The surface this binder covers has two characters: a greasy patch on the target's helices, and beside it a cluster of acidic residues on strands and loops. The target is a predicted nucleotidyltransferase from Eubacteriales, and the sequence may be one domain of it. Every structure and outcome here is computed by a structure prediction model, and no experiment has tested any of it.

Target sequence: MDVIIEKIIQYFAGNNQISAVYLFGSAAKNLMGPKSDIDIAVLFETKVKSKMKRFDFILSAGIDLENIVGRPFDVVDILEAPLVLQHQILKTGKLLVENNRLARINFEVSSRRQYFDMLPLYTARNKNILQKFRG

Starting design, a 66-residue minibinder and the first working design: MYTEEEVKELAFLLALPGYAAGIPPDRETKKREIKELLRIQEELRAGTYKKDLAALKKYEEKIRSQ

Structure prediction before any mutation:
């Protein structure tokens, strides 16, 4: 695992189009089976606006990393991932590469805000209902 | 006929319409769509893609206007 992580870091380090890279899934939890894909999420710089260009990169990265590491990769553009998956990556994943700290922090804050905005306000309503009974 | 960049863009639009529209597929569907994407790229390079000629014409109009 440590050698695999080092190869991933080397592949992405210093790339000015990549703000951050996260390891997630079974590899991040140390639960890799012999046939498990290695799951990584890539946060692109905001200047990389083309969805197709970002997809072309993650396709190429998956192919390249499989050749380098000898295991299949599933590479995710985190900006295109559903908010639930973004939340899981940020909660349980591991940050491997940080080429742009400000962009990473801004993304994580925005993603967390959007995730909680999408949840029902169930918890807030339940607190208000309980306060009425206590009150 | 198409440049490599145009082959990649056109194949992306043809093979991954959900991803292009902001609805990315699950892992297994993504694997199948990537295989289709690579096949479409080869057919576009060879000039043998015929499944959706209207889509090719629409794309050619788009790039001509750029």

On the target, F55, L59 and M52 form the greasy patch, K51 and K53 add positive charge, and D37, D39 and D74 make up the acidic cluster. The binder's helix 1 and the loop after it lay K8, E9, F12 and L16 against M52, F55 and D56. Y19 reaches K51, F55 and E80, and the backbone of A20 hydrogen-bonds to K51. On helix 3, R27, K30 and K31 form salt bridges with the acidic cluster, and I34 sits against L59.

The first candidate makes A21->D. A21, on the binder's helix 2, comes only loosely near the target's K51. The modelled interaction gets far weaker, and the working design stays as it is. The model no longer places the binder with confidence, so there are no new contacts to read. Perhaps this spot has little room for a larger, charged side chain, even with a lysine nearby.

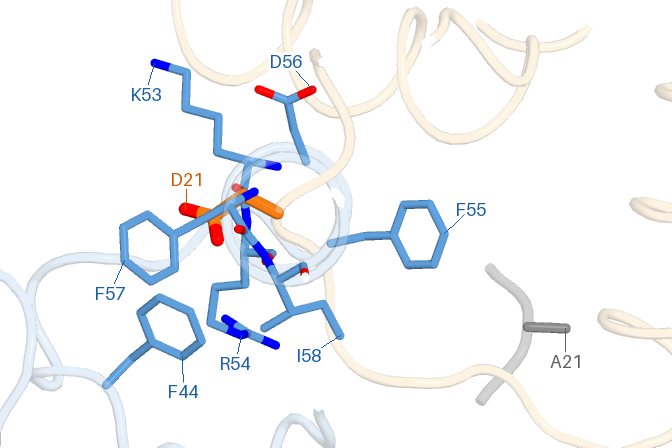
A21->D, with D21 laid onto the earlier pose near K53, F55 and D56; the old side chain is gray, the new one orange and the target's residues blue. Here and below, any dashes link polar atoms that lie close in one sampled model; only those that persist from model to model count as bonds in the text.

Next comes I34->A, on helix 3, where I34 rests against the target's L59. This candidate ranks worse and is set aside. A34 hardly reaches L59, although the binder's L37 now leans on F55. The smaller side chain probably gives up useful nonpolar contact.

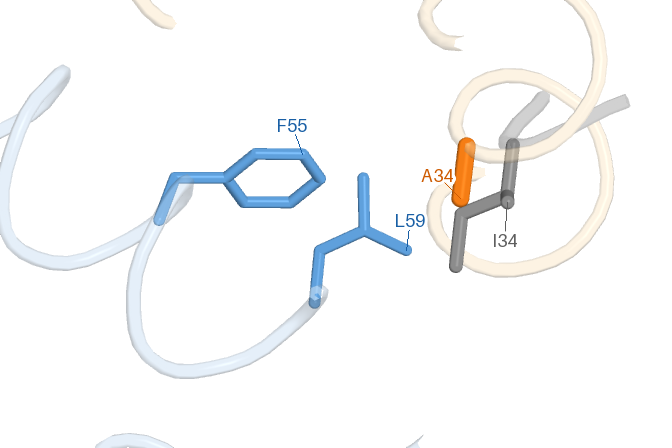
I34->A beside the target's F55 and L59.

L37->Y is one helical turn further along. L37 has only light contact with F55 and L59. The modelled interaction gets stronger, and Y37 joins the working design. The tyrosine lies against both F55 and L59 and hydrogen-bonds to D56. Elsewhere, E5 gains a salt bridge with K53 and K8 meets M52, while Y19 leaves K51. A likely reason is that tyrosine offers an aromatic ring and a polar group to a place that can use both.

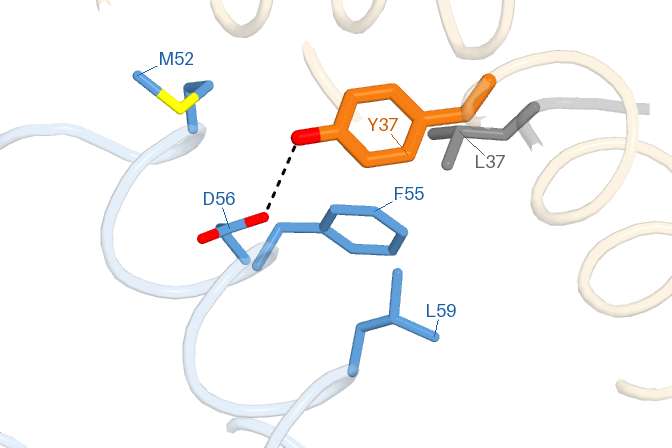
L37->Y among the target's M52, F55, D56 and L59.

L16->R changes the loop after helix 1, where L16 covers the target's F55. The candidate ranks worse than the working design, which is kept. R16 still lies against F55, but Y19 lets go of F55 and E80 and returns to K51. A charged side chain is probably a poorer partner for F55 than a nonpolar one.

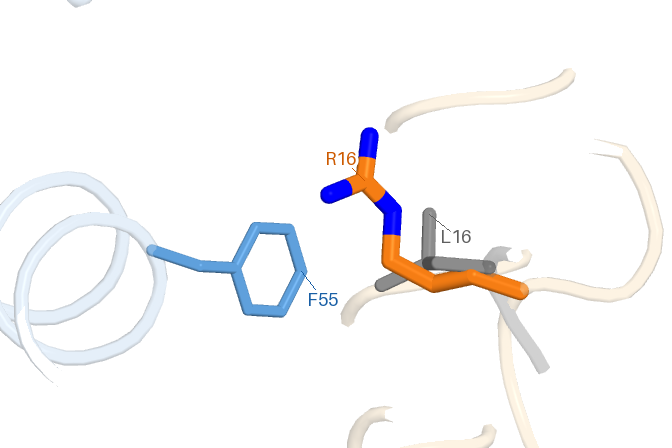
L16->R at the target's F55.

Y37->N revisits helix 3, replacing the tyrosine that touches F55 and L59 and hydrogen-bonds to D56. The prediction is a weaker interaction, so Y37 stays. N37 only grazes F55 and L59, and the bond to D56 is gone. Asparagine is polar but small and has no ring, which plausibly explains the loss.

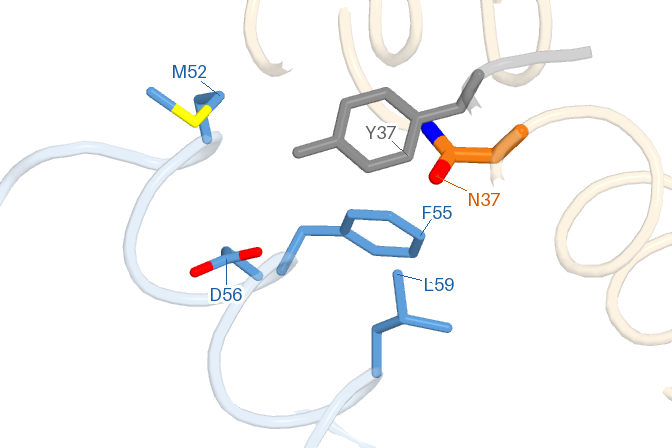
Y37->N among the target's M52, F55, D56 and L59.

In I34->Q, the isoleucine being replaced now sits against both F55 and L59. The candidate ranks better, and Q34 is carried forward. Q34 touches the same two residues, so the contacts alone do not explain the gain. Glutamine is uncharged and long enough to keep that cover, which may be part of it.

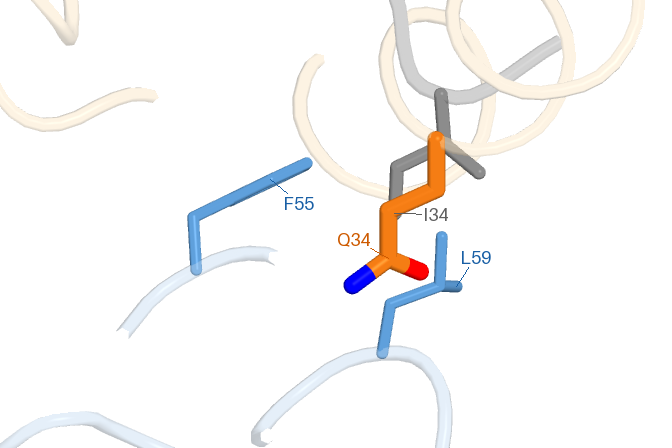
I34->Q beside the target's F55 and L59.

E9->F is a substitution on helix 1, where E9 lies along the target's M52. This one ranks far worse, and E9 remains. The model finds no placement it trusts, so the contacts cannot say why a large aromatic side chain fails here, even next to a nonpolar methionine.

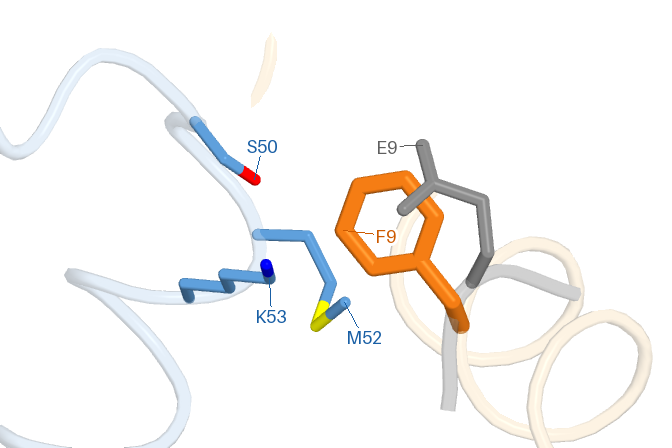
E9->F, with F9 laid onto the earlier pose near the target's S50, M52 and K53.

L38->K is on helix 3, where L38 rests on the target's L59. The modelled interaction becomes far weaker, and the substitution is dropped. K38 still touches L59, so the contact survives while its character changes. Setting a positive charge against a nonpolar side chain is the likely cost.

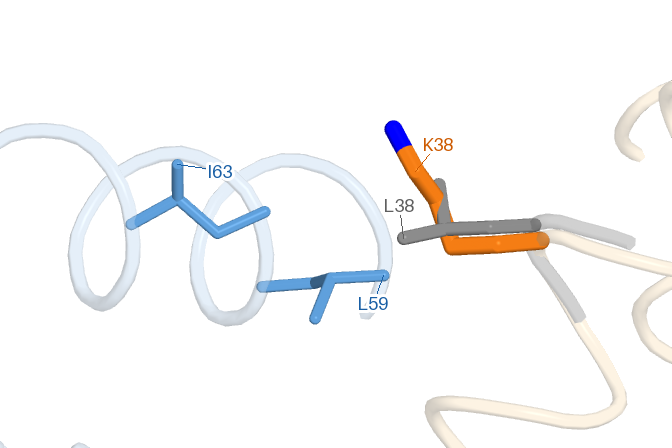
L38->K near the target's L59 and I63.

L16->V returns to the loop residue that covers F55. The result is about level with the working design, which keeps L16. V16 still covers F55. Y37 now also lies against D56, but the backbone hydrogen bond from A20 to K51 disappears. Both side chains are nonpolar, which may be why so little changes.

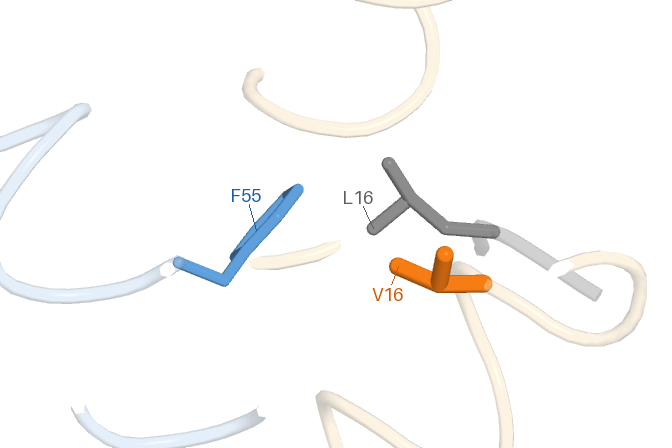
L16->V at the target's F55.

Q34->K replaces the glutamine that touches F55 and L59. The candidate ranks worse, and Q34 is retained. K34 keeps L59 but loses F55, and the neighboring K31 gives up its salt bridge with D37. The added positive charge probably suits this nonpolar spot less well than an uncharged side chain does.

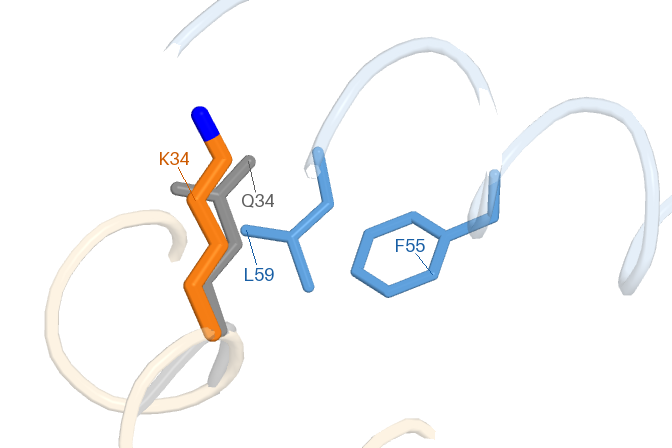
Q34->K beside the target's F55 and L59.

F12->L is on helix 1, where F12 lies against K51, M52 and F55 at once. Here the prediction turns far weaker, and F12 stays. No confident placement remains to compare. Leucine is also nonpolar, so greasiness alone seems not to be enough; the larger, aromatic side chain probably matters.

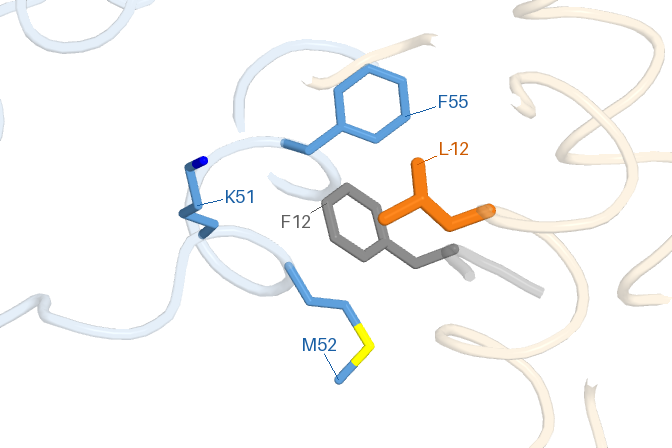
F12->L among the target's K51, M52 and F55.

E5->K reverses a charge near the start of helix 1, where E5 sits loosely by the target's K53. The candidate ranks worse and goes no further. K5 makes no lasting contact with the target. Y37 gains D56, but E9 leaves M52 and the A20 bond to K51 is lost. Two positive charges near each other would be expected to repel.

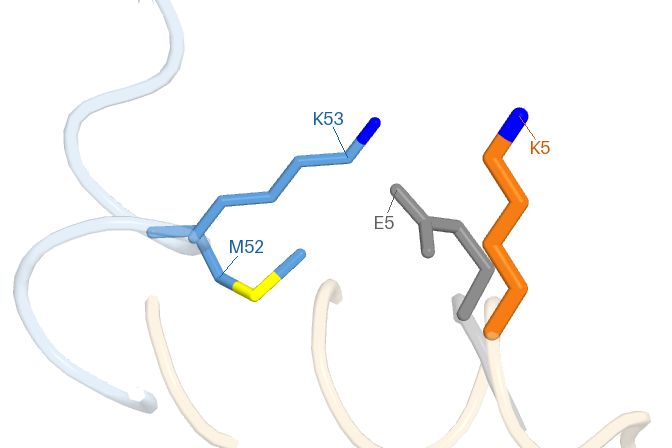
E5->K near the target's M52 and K53.

E5->F takes up the same position, again replacing the glutamate near K53. The modelled interaction gets far weaker, and E5 is kept. F5 actually gains contact with M52 and K53, and Y37 meets D56. Against that, E9 loses M52, A20 loses its bond to K51, and P24 comes away from P82. The substitution removes a negative charge that suits K53, and the extra contact does not appear to make up for it.

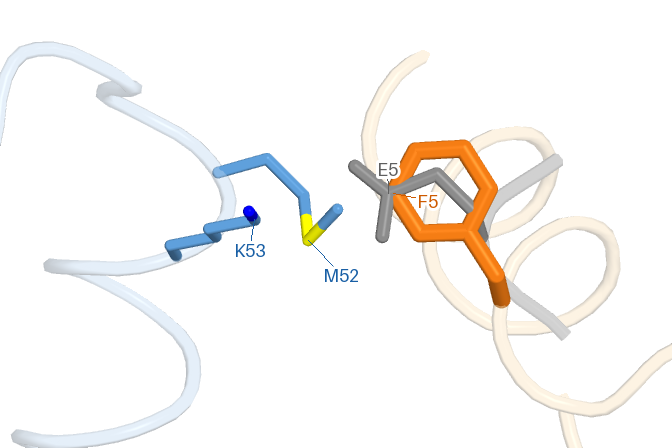
E5->F near the target's M52 and K53.

Y19->E is on helix 2. Y19 covers F55 and E80, and its backbone hydrogen-bonds to K51. The candidate ranks worse, leaving Y19 in place. E19 ends up close to E80, and the old contacts go. Y37 gains D56, while E9 loses M52 and A20 loses K51. Repulsion between two negative side chains is the likely problem.

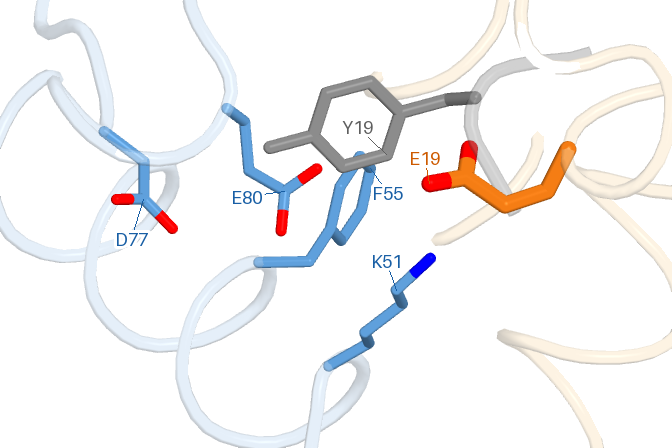
Y19->E among the target's K51, F55, D77 and E80.

Q34->V puts a branched nonpolar side chain where Q34 touches F55 and L59. It ranks worse, so the glutamine holds its place. V34 still meets both residues, and the one recorded loss is E9's contact with M52. Valine is shorter than glutamine, but the contacts do not settle the reason.

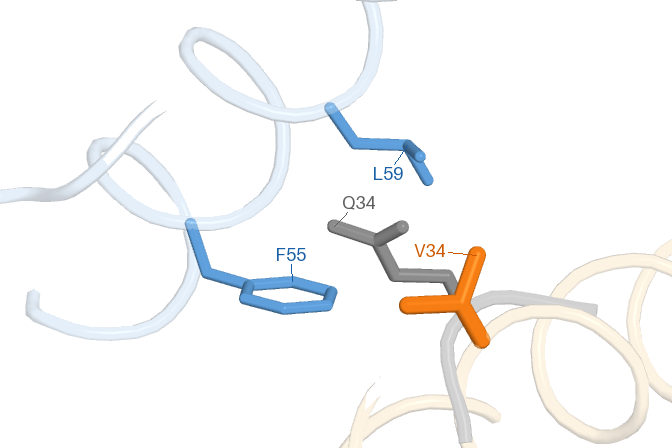
Q34->V beside the target's F55 and L59.

E5->L tests a nonpolar residue in place of the glutamate by K53. The modelled interaction is weaker, and E5 stays. L5 only brushes M52 and K53, while E9 loses M52 and A20 loses its bond to K51. As with phenylalanine, the negative charge that suits K53 is gone.

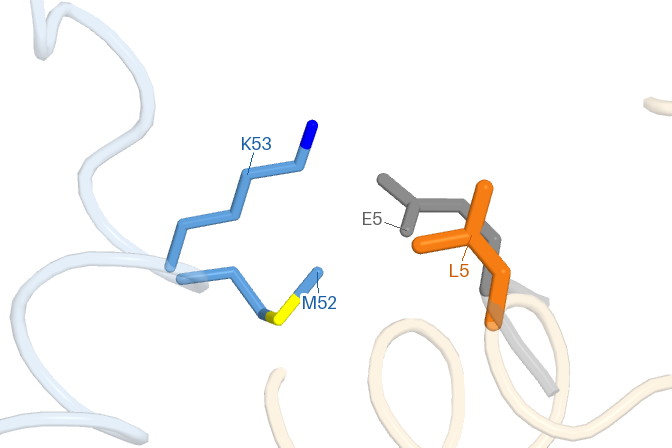
E5->L near the target's M52 and K53.

G18->A sits on helix 2, at a position with no lasting contact with the target. The candidate ranks better, and A18 enters the working design. A18 makes no contact either, so the gain must come indirectly. Alanine generally favors a helix more than flexible glycine does, so a steadier binder is a reasonable guess.

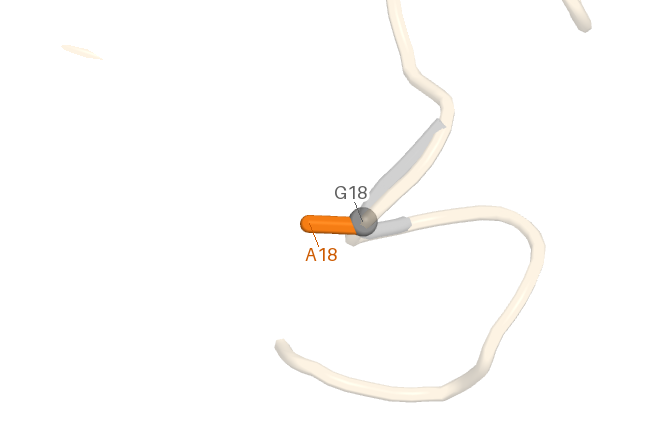
G18->A, with no target residue close enough to be drawn.

P24->Y changes the loop before helix 3, where P24 touches the target's P82. The modelled interaction gets stronger, and Y24 is carried forward. Y24 spreads over E80, A81 and P82. The larger aromatic side chain probably gains by covering more of the surface.

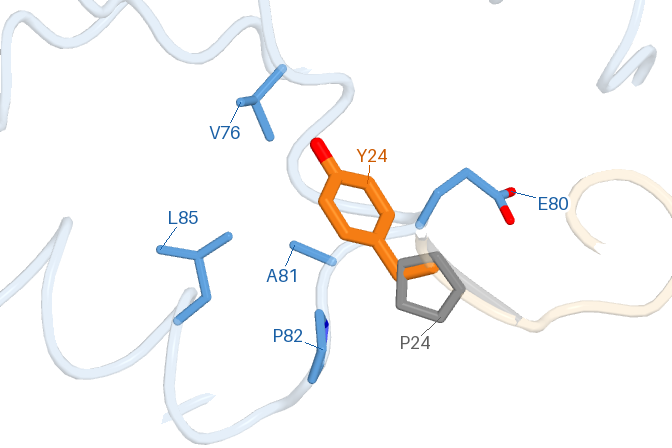
P24->Y among the target's V76, E80, A81, P82 and L85.

The overall best is therefore the working design with L37->Y, I34->Q, G18->A and P24->Y. It ranks far better than the start, and its predicted interface is confident: MYTEEEVKELAFLLALPAYAAGIYPDRETKKREQKEYLRIQEELRAGTYKKDLAALKKYEEKIRSQ

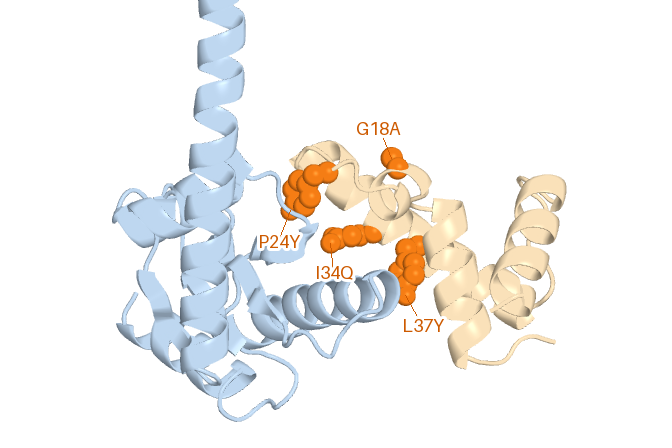
The whole final complex, with the target pale blue, the binder pale orange and the side chains that differ from the start as orange spheres.

The predictions favor a binder that treats this target's surface as two zones. Over M52, F55 and L59, they favor a large aromatic at 12, a nonpolar residue at 16 (leucine or valine), tyrosine at 37 and leucine at 38. Position 34 does best with glutamine; alanine, valine and lysine all fall short in the designs where they were tried. Tyrosine suits 19 and 24, beside E80 and its neighbors. Near K53, position 5 should stay glutamate. Facing D37, D39 and D74, the basic residues R27, K30 and K31 hold their salt bridges in the final model, though none was varied, so their importance is inferred. What to avoid is a positive charge against the greasy patch, a negative one beside E80, and bulk at 9 or a charged residue at 21. Alanine at 18 shows that a residue with no contact can still matter.